# Side-chain replacements in a minibinder against a bacterial four-helix bundle protein

The starting design is an 84-residue helical minibinder that meets its target, a bacterial four-helix bundle protein, mainly through its first two helices.

Target sequence: MSIFGQNIQDKCMHFAVRIVNLCHFLTEEKHEFNISNQVFRSGTSIGANIAEAQCAISKKDFINKVYIALKENNETIYWLELLYKTHYIVKKQYDSIYTDADELRRLLVSITKTARKNEENNCSIAENK

Starting design: SFLKEVLRQVMEEFIEEFKKIDFESLDEEEKEEVKKDLRIVLDDMDEEEFEEFMDSIKGQSKEFQQLAYQLFEEAMEKREKLNQ

Predicted starting complex, target first:
Amino acid sequence: MSIFGQNIQDKCMHFAVRIVNLCHFLTEEKHEFNISNQVFRSGTSIGANIAEAQCAISKKDFINKVYIALKENNETIYWLELLYKTHYIVKKQYDSIYTDADELRRLLVSITKTARKNEENNCSIAENK
Amino acid sequence: SFLKEVLRQVMEEFIEEFKKIDFESLDEEEKEEVKKDLRIVLDDMDEEEFEEFMDSIKGQSKEFQQLAYQLFEEAMEKREKLNQ
């Protein structure tokens, strides 16, 4: 039986599912609707932007979509910390989902850096010739 | 696709850093950052790729190699739970 690591799309989907479940908990158990609505949008948008990046028509379009996903990831982390600091979720809940969010963030940072580095090198080479 | 190509480059860049790292000289915070990066790479490997990776870092400290084995086992356990 073959076991494969999750690619970024699978990681994004798994995270989005966790965000949806968190939002169900917040609305149904905690009657929290404001932060829940925000984290739902930002947390599910990470994967949506990565899906769009797969269809990018240019290197610049690709970089833009991944960067937007990174910004949504950072916004999601902000809402998770706010939920924890306002006692809507406990430390165990926060640590678990934060770990997933931060793992995605680190990967998106690396992708963004490499993609921008590739574009900068191409521009530099073209100008010298 | 651009995503597939850039991801390949990102993974190669991580692996090259792991081959060069002086892991034993790092403080605990630095080791934790390396551990997070190592998880990213190992989460994306199948067993054959992991064997090739371990061969490529066999010059590294025993501590670092043991960490890689530990993290890969954790990744495999996580994948099995997700497939259930």

On binder helix 1, F2, L3, V6, L7 and V10 cover a largely nonpolar target surface that includes I8, F62, I111 and T114. Helix 2 places E33, K36 and D37 around target R106, while R79 on helix 4 reaches target F4. All structures and effects on binding are model predictions, untested by any assay. Each variant is compared with the baseline, the best design up to that point.

## F2Y and K4R

Grafting F2Y and K4R onto the starting design improves its predicted grip. On binder helix 1, Y2 keeps the ring against target K59 and F62, leaves A56 and S58, and adds a hydrogen bond to N118. R4 only grazes target G5, where K4 had no stable partner. The new hydroxyl is a plausible cause, although the replacements are not separated. Both enter the baseline.

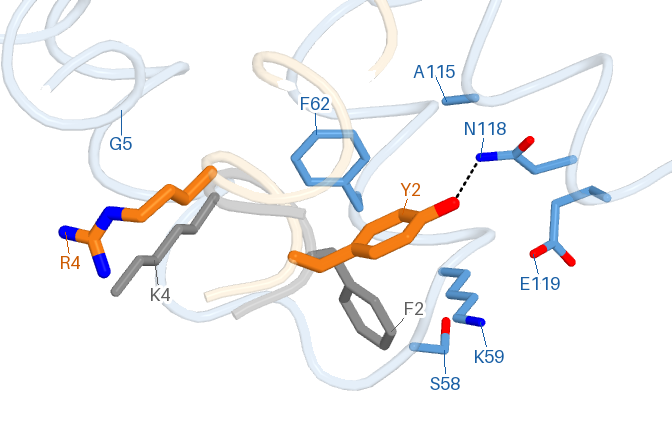
F2Y and K4R near target G5, K59, F62 and N118, with old side chains gray, new ones orange and target residues blue. The close-ups each come from a single predicted structure, whose polar contacts are dashed; the discussion ignores those that don't recur across predictions.

## K36T

The computed verdict on K36T is reduced binding. The short threonine on helix 2 touches target E103 and R106 but cannot keep the lysine's salt bridge to D102. Binder E33 also loses its bridge to R106, and binder F14 leaves S110. These losses apparently outweigh removing a positive charge beside R106.

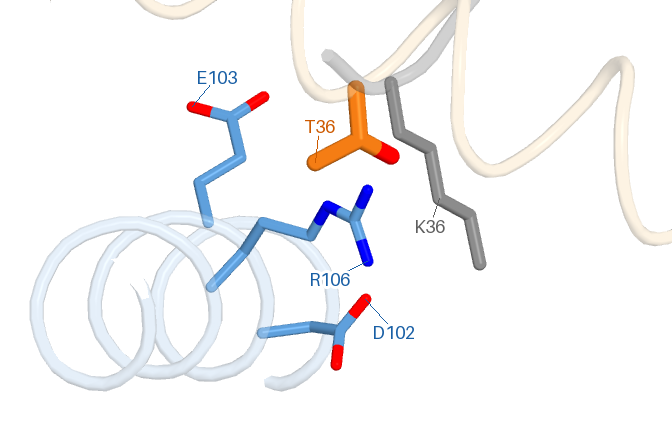
K36T with target D102, E103 and R106.

## Y2R and L3K

The Y2R/L3K variant is predicted to be a far worse binder than the baseline. It cannot be placed reliably, so its contacts are unknown. Y2 and L3 both lie against target F62, with L3 also reaching I8 and Q54, and two positive charges probably suit this greasy patch poorly.

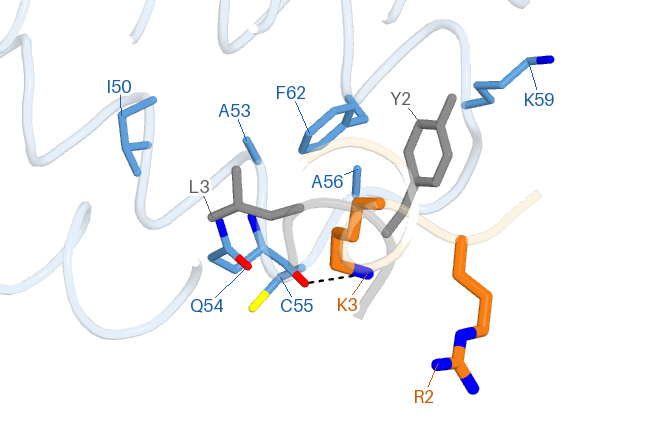
Y2R and L3K with target Q54, K59 and F62.

## Y2F and Q9L

Once Y2F and Q9L are made, the binder is expected to grip far more loosely. F2 regains its original contacts and L9 still meets target T114, but neither can hydrogen-bond to N118 as Y2 and Q9 do. Binder L3 and L7 also lose target I8 and L107, respectively. Leaving N118 without these partners may explain the drop.

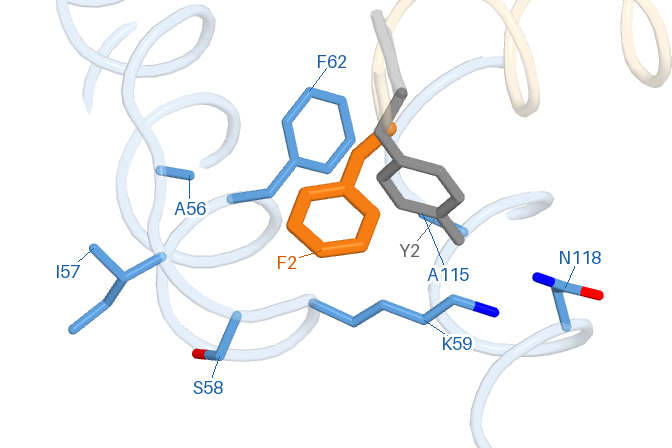
Y2F with target K59, F62 and N118.

## R8Q

The modelled interaction is essentially unaffected by R8Q. Either side chain at this helix 1 position only brushes target M1 and F4, suggesting a peripheral role. Binder E49 picks up contact with M1, but the baseline stays.

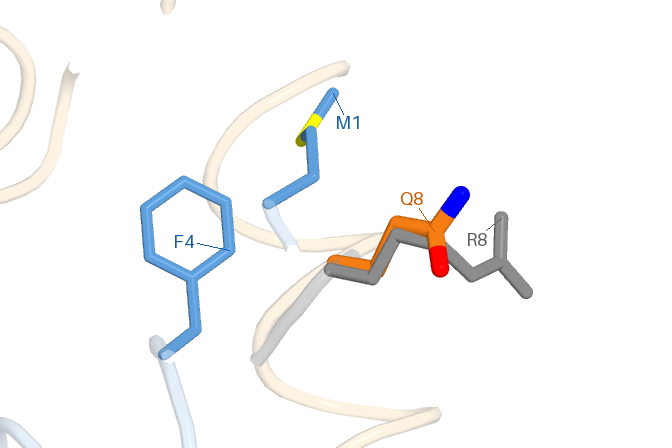
R8Q with target M1 and F4.

## Y2W

Grafting Y2W onto the baseline loosens its predicted grip. Tryptophan retains target K59 and F62 and spreads over A56, I57 and S58, but lacks the bond to N118. The wider contact does not seem to compensate for the hydroxyl.

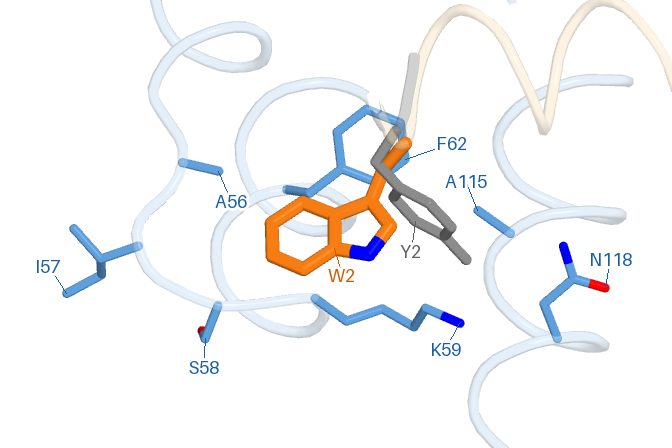
Y2W with target A56, I57, S58, K59, F62 and N118.

## L3P, K36R and D43L

The computed verdict on L3P, K36R and D43L together is greatly reduced binding, with no dependable binding mode. Proline could disturb the start of helix 1, and leucine on helix 2 cannot keep D43's salt bridge to target K11. Arginine preserves the charge at position 36, but no individual effect can be resolved.

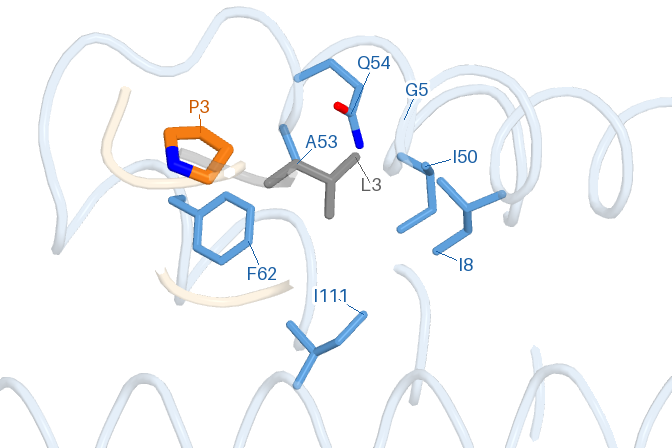
L3P with target I8, Q54 and F62.

## E13H

The E13H variant is predicted to be about as good a binder as the baseline. The helix 1 glutamate hydrogen-bonds to target T114, whereas histidine finds no lasting partner, so that bond appears dispensable here. E13 is retained.

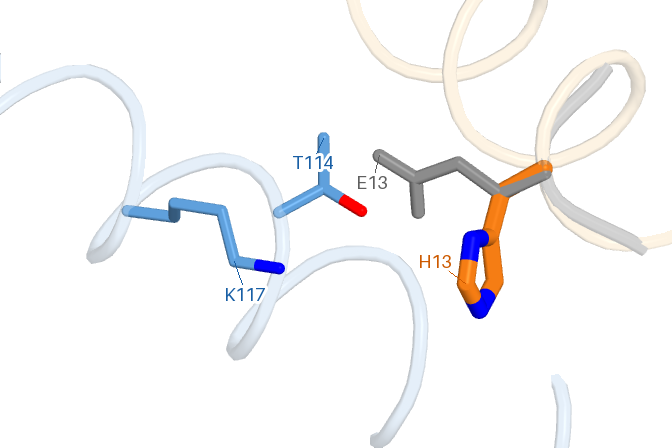
E13H with target T114 and K117.

## L7M and K36F

Once L7M and K36F are made, the binder is expected to hold the target much more loosely. M7 on helix 1 keeps target F4, I8 and I111 but loses G5 and L107. F36 rests against R106 without bridging to D102. Binder L3 gains target Q9, while binder F14 leaves S110. The lost salt bridge echoes K36T, though either replacement could contribute.

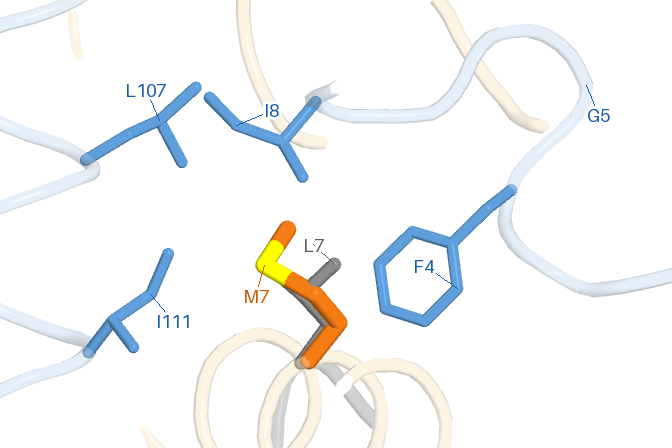
L7M with target F4, G5, I8, L107 and I111.

## V6G and K36H

The modelled interaction suffers greatly with V6G and K36H, and no trustworthy placement emerges. V6 on helix 1 nestles among target F62, I111, T114 and A115. Glycine would vacate that space and may destabilize the helix, while the mostly neutral histidine is a doubtful partner for D102.

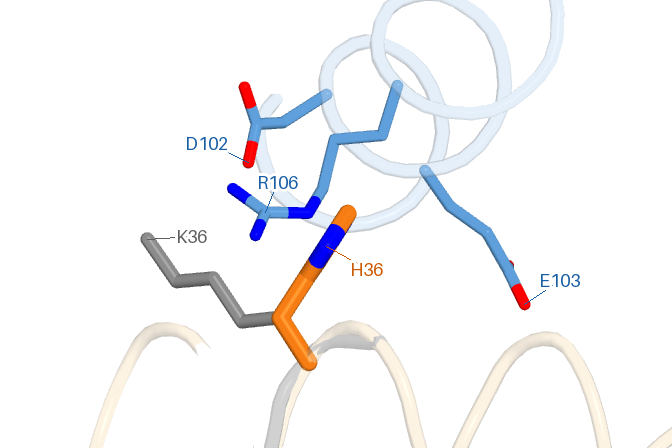
K36H with target D102, E103 and R106, the variant laid onto the earlier design's pose.

## R4L and E49D

Grafting R4L and E49D onto the baseline leaves its predicted grip about unchanged. L4 sits more closely against target G5. On helix 3, D49 trades the glutamate's hydrogen bond to the backbone of target S2 for one to that of M1, which it also lies against. These exchanges appear roughly equivalent, and neither is kept.

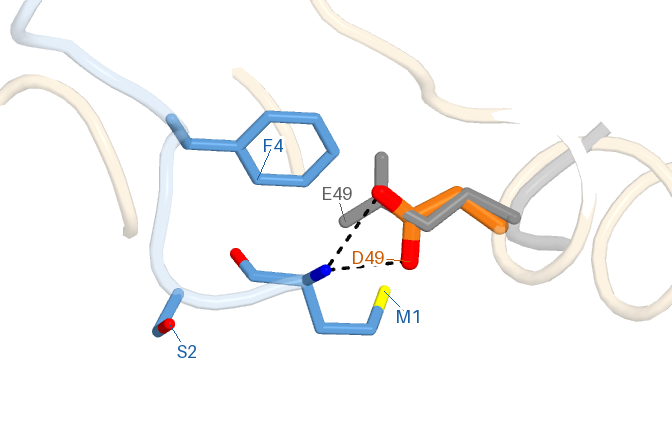
E49D with target M1, S2 and F4.

## S1T, Y2L and R8Q

The computed verdict on S1T, Y2L and R8Q is reduced binding. T1 skims target Q54 as serine does, and Q8 skims F4 but no longer M1. L2 keeps K59 and F62 without bonding to N118. Since R8Q alone is about neutral, losing the tyrosine is the likeliest explanation.

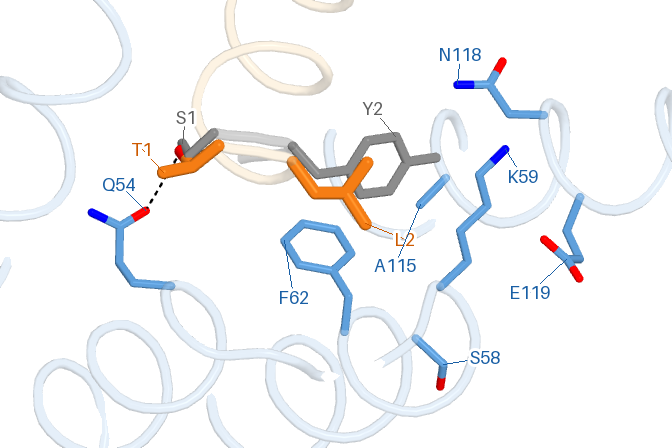
S1T and Y2L with target Q54, K59, F62 and N118.

## L3K and M11Y

The L3K/M11Y variant is predicted to bind far worse than the baseline. K3 stays by target Q54 and F62 and bonds to the Q54 backbone, but loses I8. On the same helix, Y11 adds target L107 to methionine's contact with F4. Binder V6 loses F62 and I111, and L7 loses I8, suggesting that the new contacts come at the expense of helix 1's nonpolar seating.

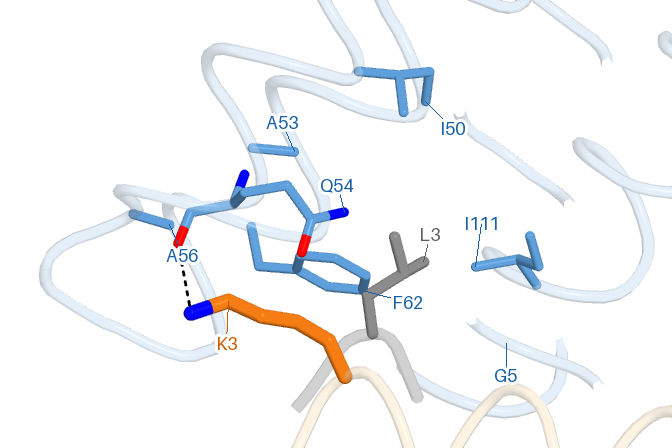
L3K with target Q54, F62 and I111.

## V6T and L7W

Once V6T and L7W are made, the expected grip is far looser. T6 keeps valine's neighbors, W7 exchanges target F4 for N7, and binder Y2 gains A56 and S58. The contacts do not explain so large a drop, although a buried hydroxyl or a crowded indole could be costly.

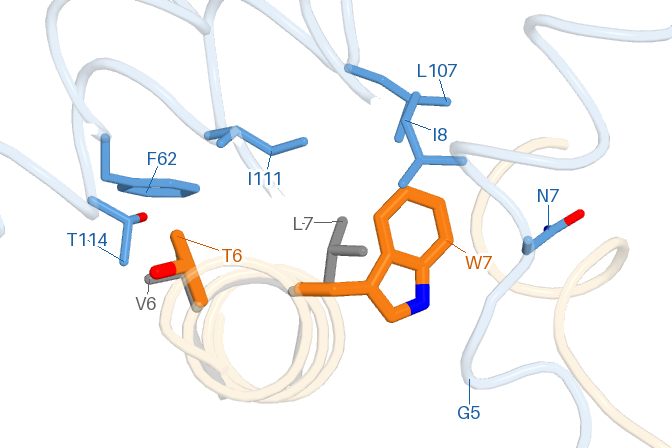
V6T and L7W with target N7, I8, F62, L107, I111 and T114.

## L7Q, D44L and E49K

The modelled interaction benefits from L7Q, D44L and E49K. Q7 gives up target F4, G5 and L107, keeps I8 and I111, and hydrogen-bonds to the I8 backbone. On helix 2, L44 covers L107, whereas D44 touches F4 and bonds to N7. K49 loses the bond to S2 and has no steady partner.

Elsewhere, binder D43 pairs its backbone with that of target Q6, L3 gains target Q9, R79 gains G5, and K36 loses its bridge to D102. Positions 7 and 44 may be swapping polar and nonpolar roles, but no replacement can be credited alone. All three enter the baseline.

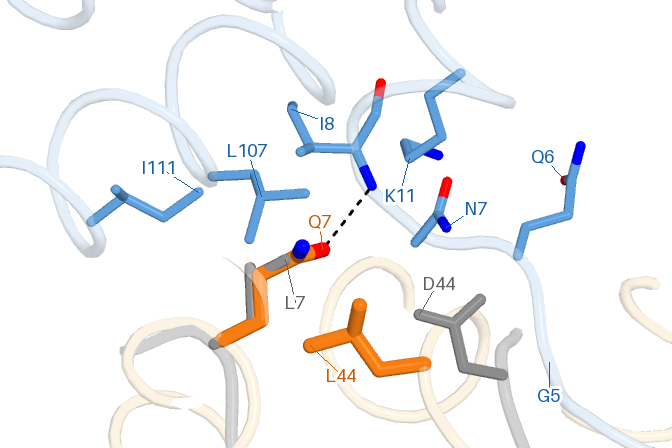
L7Q and D44L with target N7, I8, L107 and I111.

## L3I and D37E

Grafting L3I and D37E onto the new baseline loosens its predicted grip. I3 keeps target I8 and F62 but loses Q9 and Q54, and E37 on helix 2 fails to keep the salt bridge to R106. Binder Q7 and R79 also lose I111 and G5, respectively. Both replacements preserve chemical character, so shape and reach probably matter.

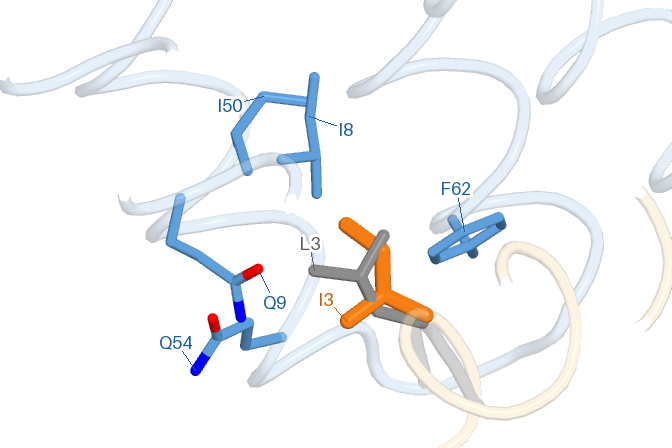
L3I with target I8, Q9, Q54 and F62.

## L3A and E13G

The computed verdict on L3A and E13G is greatly reduced binding. A3 reaches only target F62, and G13 loses both the bond to T114 and a salt bridge to K117. Binder Q7 leaves I111 and I40 leaves E103, while R79 gains Q6. The earlier tolerance of E13H points toward position 3, although glycine may also weaken the helix.

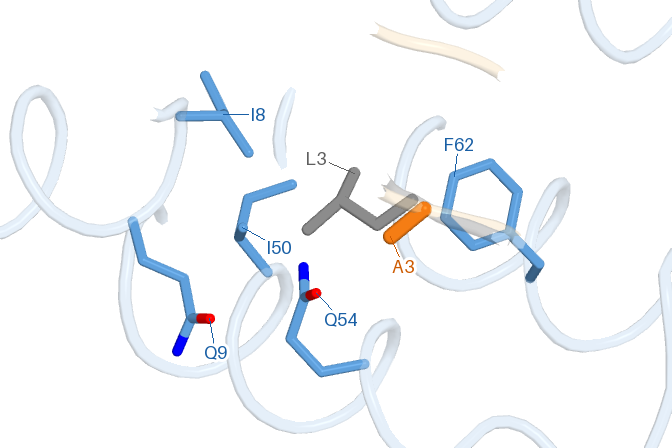
L3A with target I8, Q9, Q54 and F62.

## R79T

The R79T variant is predicted to be a worse binder than the baseline. Threonine on helix 4 touches target I3 rather than G5, and binder Q7 loses I111. The longer arginine may help seat the target's N-terminal loop.

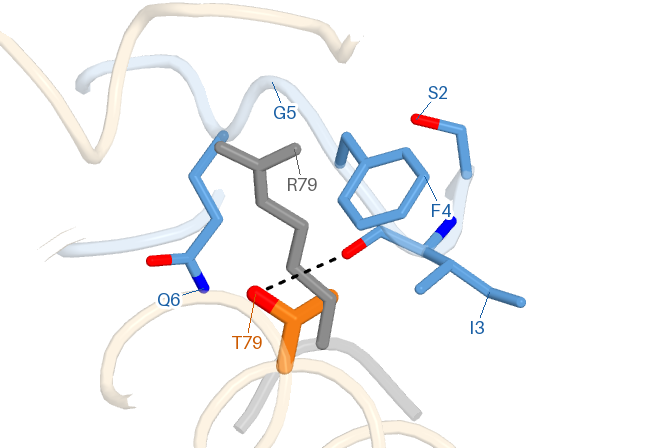
R79T with target I3, F4 and G5.

## D46N

Once D46N is made, the binder is expected to grip more tightly. In the loop after helix 2, D46 contacts only target F4. N46 keeps that contact, adds I3, hydrogen-bonds to the S2 backbone and pairs its own backbone with that of I3. A neutral amide, able to donate hydrogen bonds, probably suits this uncharged stretch better than a carboxylate. The replacement is kept.

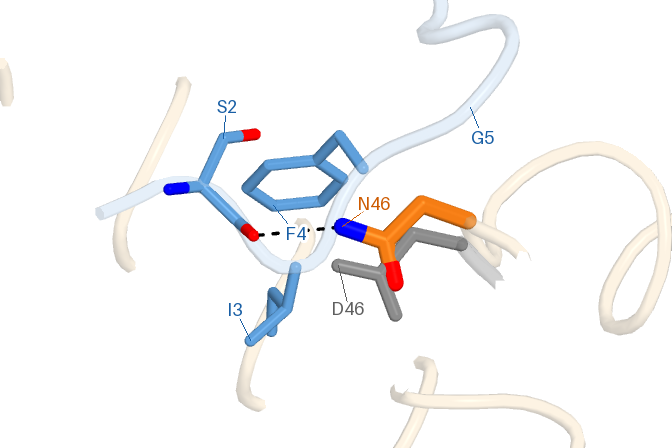
D46N with target S2, I3, F4 and G5.

## Final design and target preferences

The best design carries F2Y, K4R, L7Q, D44L, D46N and E49K. Its interface is confidently modelled, and its predicted binding is far better than that of the starting design.

Final design: SYLREVQRQVMEEFIEEFKKIDFESLDEEEKEEVKKDLRIVLDLMNEEKFEEFMDSIKGQSKEFQQLAYQLFEEAMEKREKLNQ

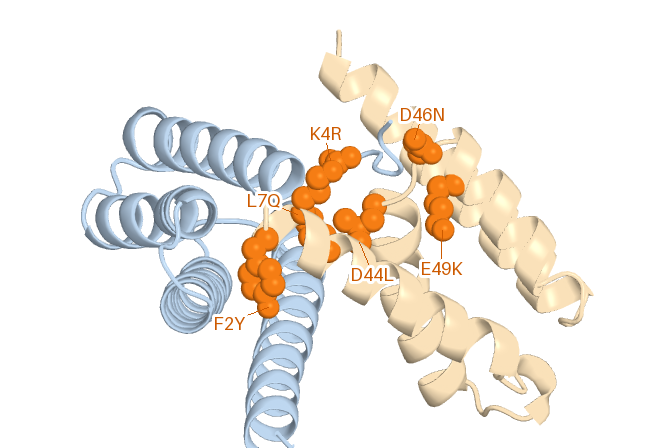
The final complex, with the target pale blue, the binder pale orange and side chains that differ from the start as orange spheres.

The predictions favor a close nonpolar fit of binder L3, V6 and V10 over target I8, F62, I111 and T114, edged by Y2 and Q9 hydrogen-bonding to N118. At the target's N-terminal region, they favor amides that bond to its backbone, namely N46 and, in combination with L44 over target L107, Q7. A long arginine is preferred to threonine at binder position 79.

The favored designs also keep binder E33 and D37 paired with target R106, D43 paired with K11, and lysine at position 36, although its bridge to D102 is absent from the final model. Positions 4, 8, 13 and 49 appear more tolerant. The predictions argue against losing the Y2 hydroxyl and, on evidence from combined replacements, against shrinking, reshaping or charging L3, making V6 smaller or polar, and placing tryptophan at position 7.